# A helical minibinder against a MurR/RpiR family regulator

The binder covers a largely helical surface on its target, a DNA-binding MurR/RpiR family transcriptional regulator from Hyphomicrobiales. A phenylalanine lies at the centre, flanked by a polar edge of serine and threonine and by a helix bearing arginine, leucine, cysteine and glutamine.

Target sequence: MPQHIRNLGSPPTSFEELKRAIACRNVTFPLRVENVAKRVLAKPELIAFGSTTAIASDCGVSVSTVMRFVAHIGFHDIAEARTIFRSELCRRQNFGKPNP

Starting binder: PSPRARLLLAIMEVAEEAAPEDDDDRDEFYDVMSPVGRAALSSNPSPASVTAAIETFVTAYRNFRRRLRRKGRGRRLPSPEEVLRRLLPALRQL

The binder's first two helices surround target Phe49 with Leu8, Ile11, Met12, Tyr30, Met33 and Leu41. Binder Asp27 and Asp31 hydrogen-bond to target Thr52 and Ser51, respectively, and binder Ser2 to the backbone of target Gln93.

All structures and outcomes here are computed predictions, not measurements. Each design makes substitutions in the template, the best binder so far, and is compared with it. Substitutions carry forward only when a design becomes the new template.

## The central phenylalanine and its surroundings

Ile11→Trp scores below the template. Isoleucine in the first helix rests against target Phe49, whereas the tryptophan design has no reliable docking position. The large indole may crowd the target's ring.

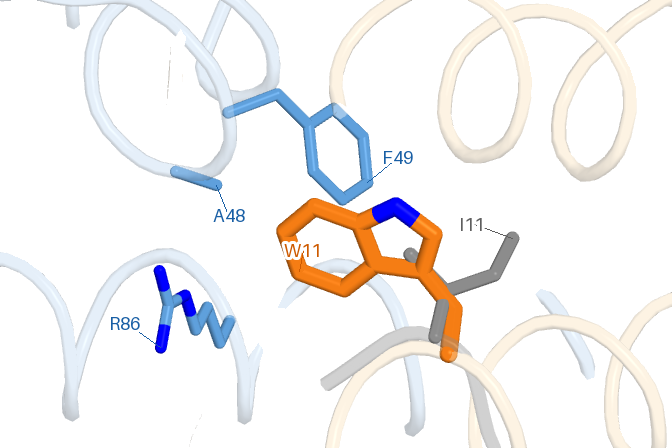
Ile11→Trp, with the old side chain in gray, the new one in orange, and target Ala48, Phe49 and Arg86 in blue. In every panel, a dashed line is a polar contact in that particular model; the discussion ignores those that don't recur across predictions.

Tyr30→Phe underperforms in silico. From the second helix, tyrosine lies against target Phe49, Gly50, Ser51, Arg82 and Arg86, and hydrogen-bonds to the last. Removing only its hydroxyl leaves the complex uncertain, suggesting that this bond helps position the ring.

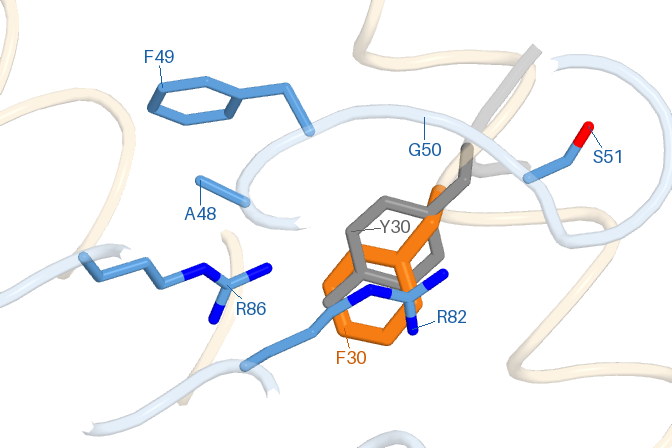
Tyr30→Phe beside target Phe49, Arg82 and Arg86.

Leu9→Gln + Tyr30→Phe + Leu41→Asn is predicted to be severely damaging. In the template, Leu9 touches target Cys90, and Leu41 meets target Glu45, Phe49 and Leu89. The design has no dependable binding mode. Polar amides at these sites may compound the loss of the hydroxyl, though their effects cannot be separated.

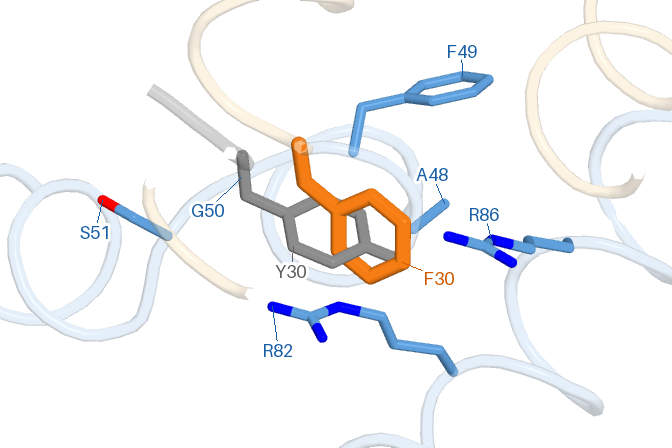
Tyr30→Phe overlaid on the template's pose, near target Phe49 and Arg86.

Met33→Trp scores level with the template. The methionine's contact with target Phe49 disappears, tryptophan finds no lasting partner, and binder Ile11 and Tyr30 also lose their packing against that ring. The contacts do not explain why these losses are tolerated.

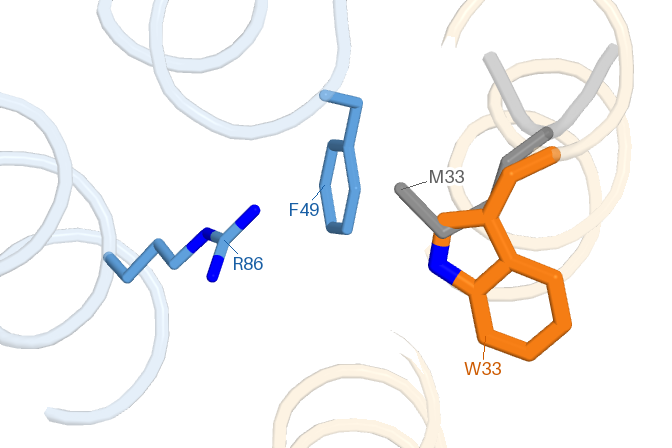
Met33→Trp with target Phe49 and Arg86.

Leu8→Ala + Glu16→Asp + Asp27→Phe scores far below the template. Alanine shortens a side chain that reaches target Phe49 and Gln93, aspartate shortens one that grazes target Arg86, and phenylalanine cannot reproduce the side-chain hydrogen bonds to target Thr52. Any of these could account for the poorly defined complex.

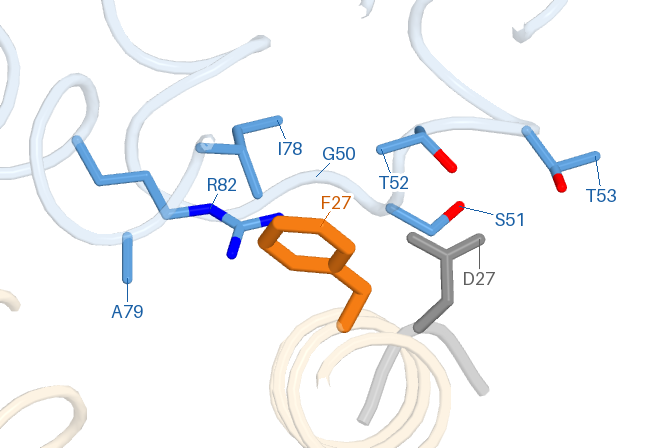
Asp27→Phe overlaid on the template's pose, near target Ser51, Thr52 and Thr53.

Ser34→Gln is predicted to be tolerated, without gain. Serine in the second helix only brushes target Phe49. Glutamine also reaches target Gly50 and Ala54, but every contact stays marginal, which may be why the extra length adds nothing.

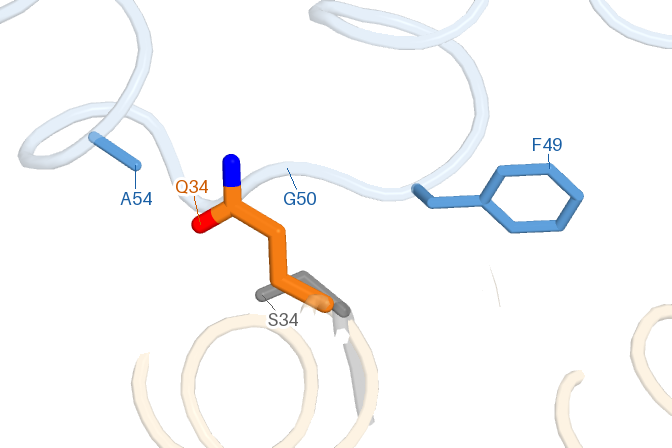
Ser34→Gln near target Phe49, Gly50 and Ala54.

Tyr30→Phe + Gly37→Lys + Leu41→Gln underperforms badly in silico, with no convincing placement on the target. Besides removing the tyrosine hydroxyl, it puts a long, charged side chain where glycine skims target Phe49 and makes another neighbour of that ring polar. Both changes seem ill suited to an aromatic surface, but neither is isolated.

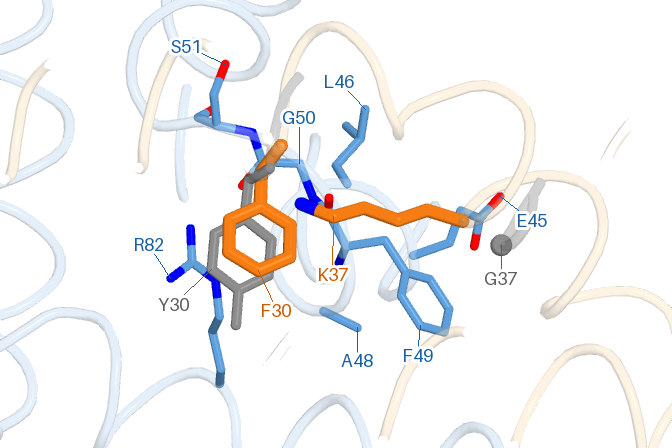
Tyr30→Phe + Gly37→Lys overlaid on the template's pose, near target Glu45, Phe49 and Arg82.

## The cysteine-bearing helix and the polar edge

Arg4→Asn + Met12→Val + Ser34→Ile scores far below the template. Binder Arg4 and Ser34 make only glancing contacts, while Met12 spans target Phe49, Arg86 and Cys90. No clear binding mode remains. Lost reach at position 12 is one possible cause, and the introduction of two β-branched residues into helices is another.

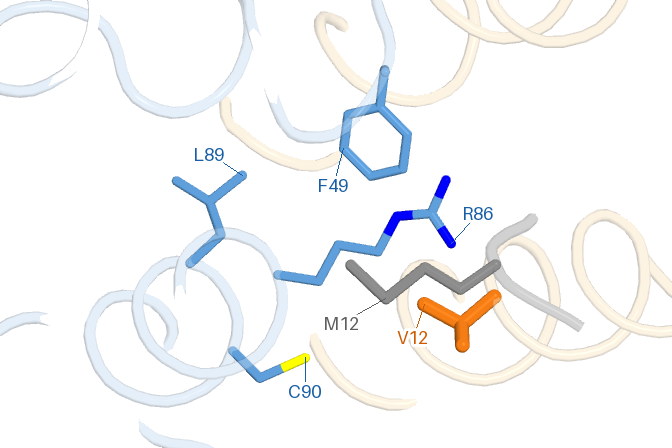
Met12→Val among target Phe49, Arg86, Leu89 and Cys90.

Leu9→Val is neutral in silico. The shorter side chain gives up leucine's contact with target Cys90 and forms no stable replacement, so that contact appears dispensable.

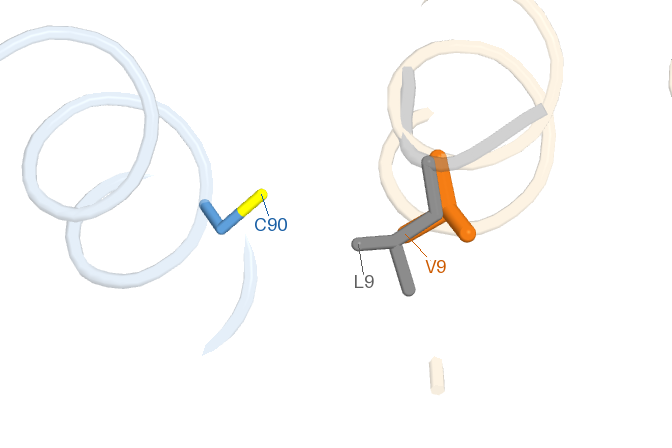
Leu9→Val opposite target Cys90.

Asp27→Glu scores about the same as the template. Glutamate still lies against target Ser51 and Thr52 and hydrogen-bonds to the threonine's backbone and side chain. This polar edge seems to accept a carboxylate at either length.

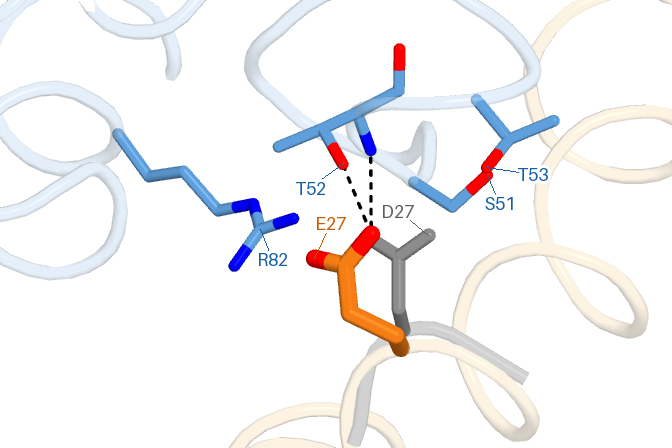
Asp27→Glu beside target Ser51, Thr52 and Thr53.

Leu8→Glu + Asp27→Glu + Leu41→Pro is predicted to be highly damaging, and the binder's position becomes uncertain. Because Glu27 is tolerated alone, suspicion falls on the other two substitutions. One puts charge where leucine meets target Phe49, and the other may distort the second helix.

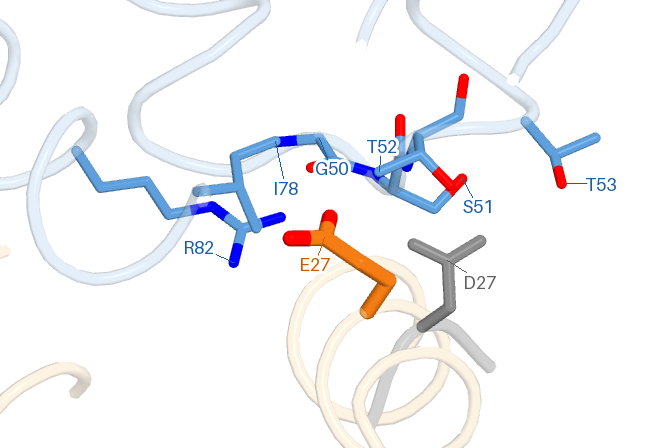
Asp27→Glu overlaid on the template's pose, near target Ser51, Thr52 and Arg82.

## The nonpolar core and its rim

With Ile11→Lys, the design scores far below the template. Isoleucine's packing against target Phe49 gives way to an unresolved interface, plausibly because burying an ammonium group strips away its water without supplying an opposite charge.

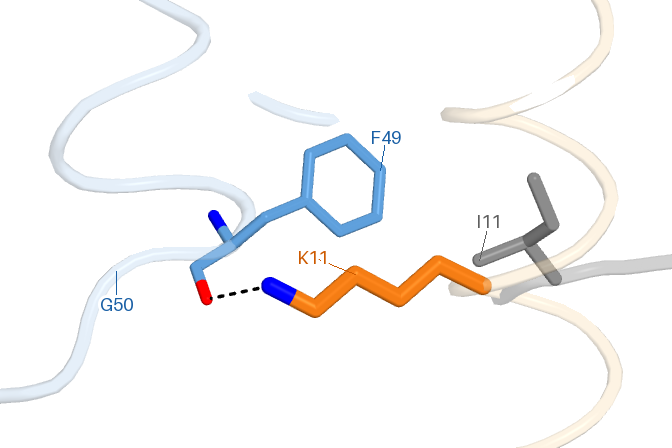
Ile11→Lys beside target Phe49 and Gly50.

Pro1→Lys + Leu8→Phe + Leu9→Ile underperforms heavily in silico. The terminal proline hardly reaches target Asn94, while the two leucines together cover target Phe49, Cys90 and Gln93. Their replacements remain nonpolar, yet no trustworthy complex emerges. Shape may matter here, although the lysine could also contribute.

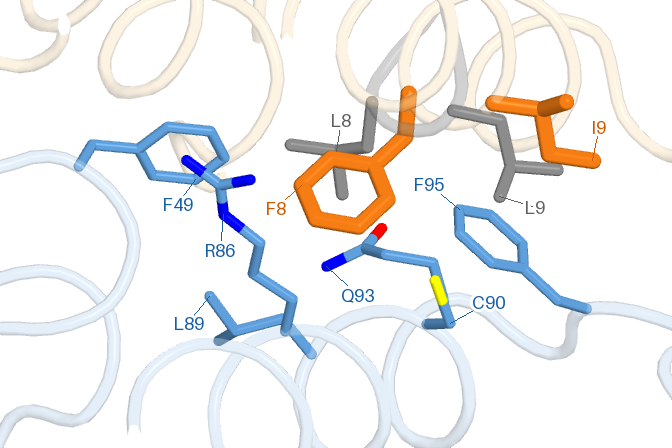
Leu8→Phe + Leu9→Ile facing target Phe49, Leu89, Cys90 and Gln93.

Leu41→Trp is predicted to be damaging. Leucine fits among target Glu45, Phe49 and Leu89, whereas the tryptophan design cannot be placed with confidence. The space is probably too small for an indole.

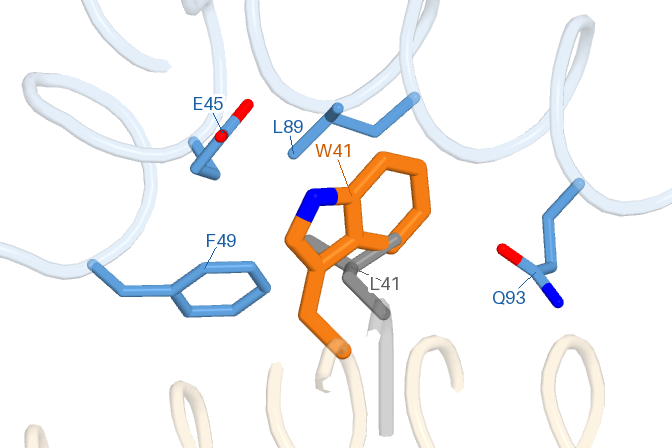
Leu41→Trp among target Glu45, Phe49 and Leu89.

Glu16→Ser scores below the template and leaves the docking in doubt. This first-helix glutamate only grazes target Arg86, so direct contact explains little. Longer-range attraction to the arginine, or glutamate's greater helix propensity, may be involved.

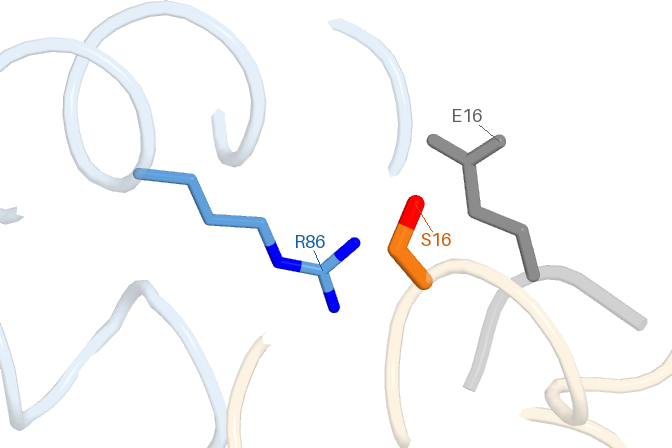
Glu16→Ser near target Arg86.

Ile11→Leu scores far above the template and replaces it. Leucine keeps the contact with target Phe49, while binder Leu8 gains packing against target Leu89 and Cys90, and binder Ala5 against target Phe95. Moving the branch away from the backbone may let the first helix settle more closely, without tryptophan's bulk or lysine's charge.

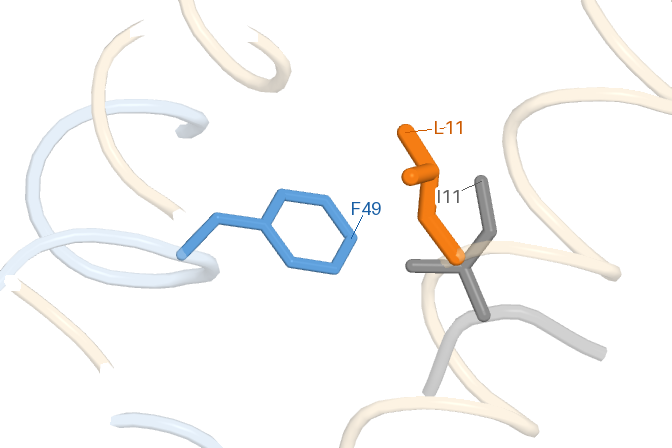
Ile11→Leu beside target Phe49.

Leu9→Glu + Met12→Ala + Leu41→Ile outperforms the Leu11 template in silico, and all three substitutions carry forward. Leu9 has no stable contact in that template, and glutamate just brushes target Cys90. Alanine gives up most of methionine's packing, while isoleucine keeps target Glu45 and Leu89 but leaves Phe49.

Elsewhere, binder Ser2 gains hydrogen bonds to target Asn94 and the Gln93 backbone, and binder Arg26 no longer sits close to the like-charged target Arg82. Binder Ala5 and Asp31 lose packing against target Phe95 and Ser51, respectively. A small shift may trade packing for better polar interactions, but no single substitution can take the credit.

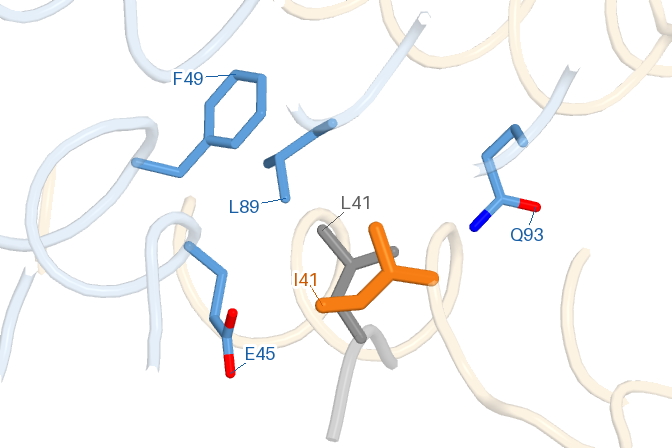
Leu41→Ile among target Glu45, Phe49 and Leu89.

## The glycine–serine loop

Ser34→Ala is predicted to be advantageous and joins the template. Both residues merely skim target Phe49 and Gly50, and binder Arg4 loses a hydrogen bond to target Gln93, so the contacts do not explain the gain. Alanine may stabilize the second helix.

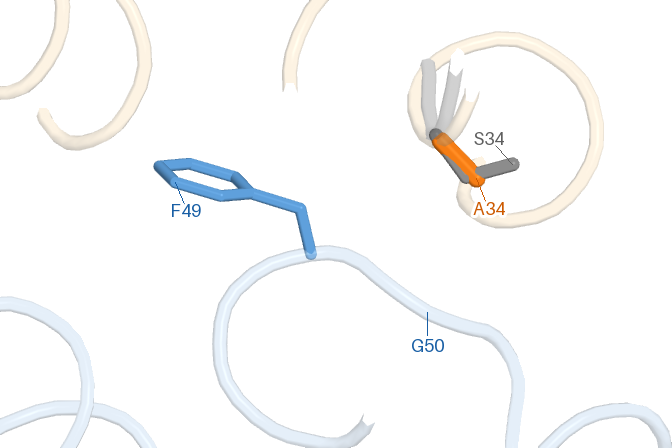
Ser34→Ala near target Phe49 and Gly50.

Asp31→Thr scores below the template. Both residues hydrogen-bond to target Ser51, so the difference presumably lies elsewhere, perhaps in the lost charge or in threonine's poorer fit to a helix.

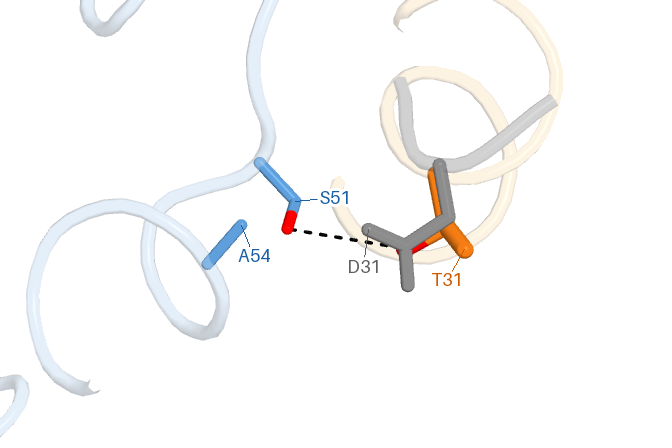
Asp31→Thr near target Ser51 and Ala54.

## The whole interface

The best design carries Leu9→Glu + Ile11→Leu + Met12→Ala + Ser34→Ala + Leu41→Ile. It scores far above the starting binder, and its interface is predicted with confidence.

Final binder: PSPRARLLEALAEVAEEAAPEDDDDRDEFYDVMAPVGRAAISSNPSPASVTAAIETFVTAYRNFRRRLRRKGRGRRLPSPEEVLRRLLPALRQL

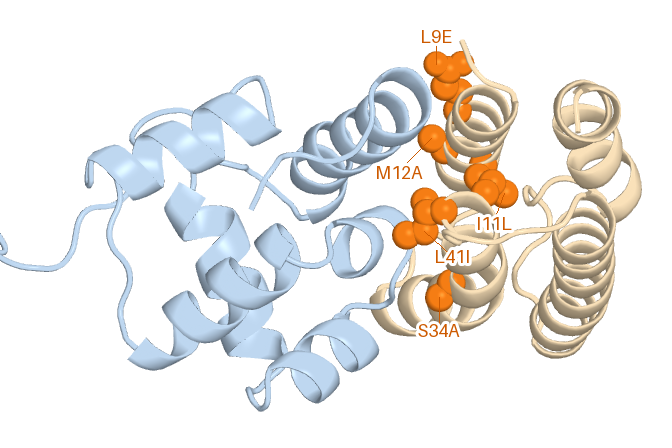
The final complex, with the target in pale blue, the binder in pale orange, and side chains that differ from the start as orange spheres.

The predictions favor medium-sized nonpolar side chains around target Phe49, supplied by binder Leu8, Leu11 and Met33. Position 11 is particularly selective, strongly preferring leucine to its isomer, while position 33 also accepts tryptophan. Binder Leu8 extends this core to target Leu89 and Cys90, and binder Ile41 covers target Glu45 and Leu89. At position 30, tyrosine is preferred to phenylalanine, combining ring packing with a hydrogen bond to target Arg86.

At the edges, the favored binder has a carboxylate at position 27 facing target Thr52 and Thr53, aspartate at 31 facing target Ser51, and glutamate retained at 16. Its Ser2 bonds to target Gln93 and Asn94, though that position is untested. Alanine suits position 34 and, with its accompanying substitutions, is enough at 12.

The predictions disfavor tryptophan at binder positions 11 and 41, lysine at 11, and removal of the Tyr30 hydroxyl. Replacing Leu8 or putting polar residues or proline at 41 also looks risky, although that evidence comes only from combined substitutions.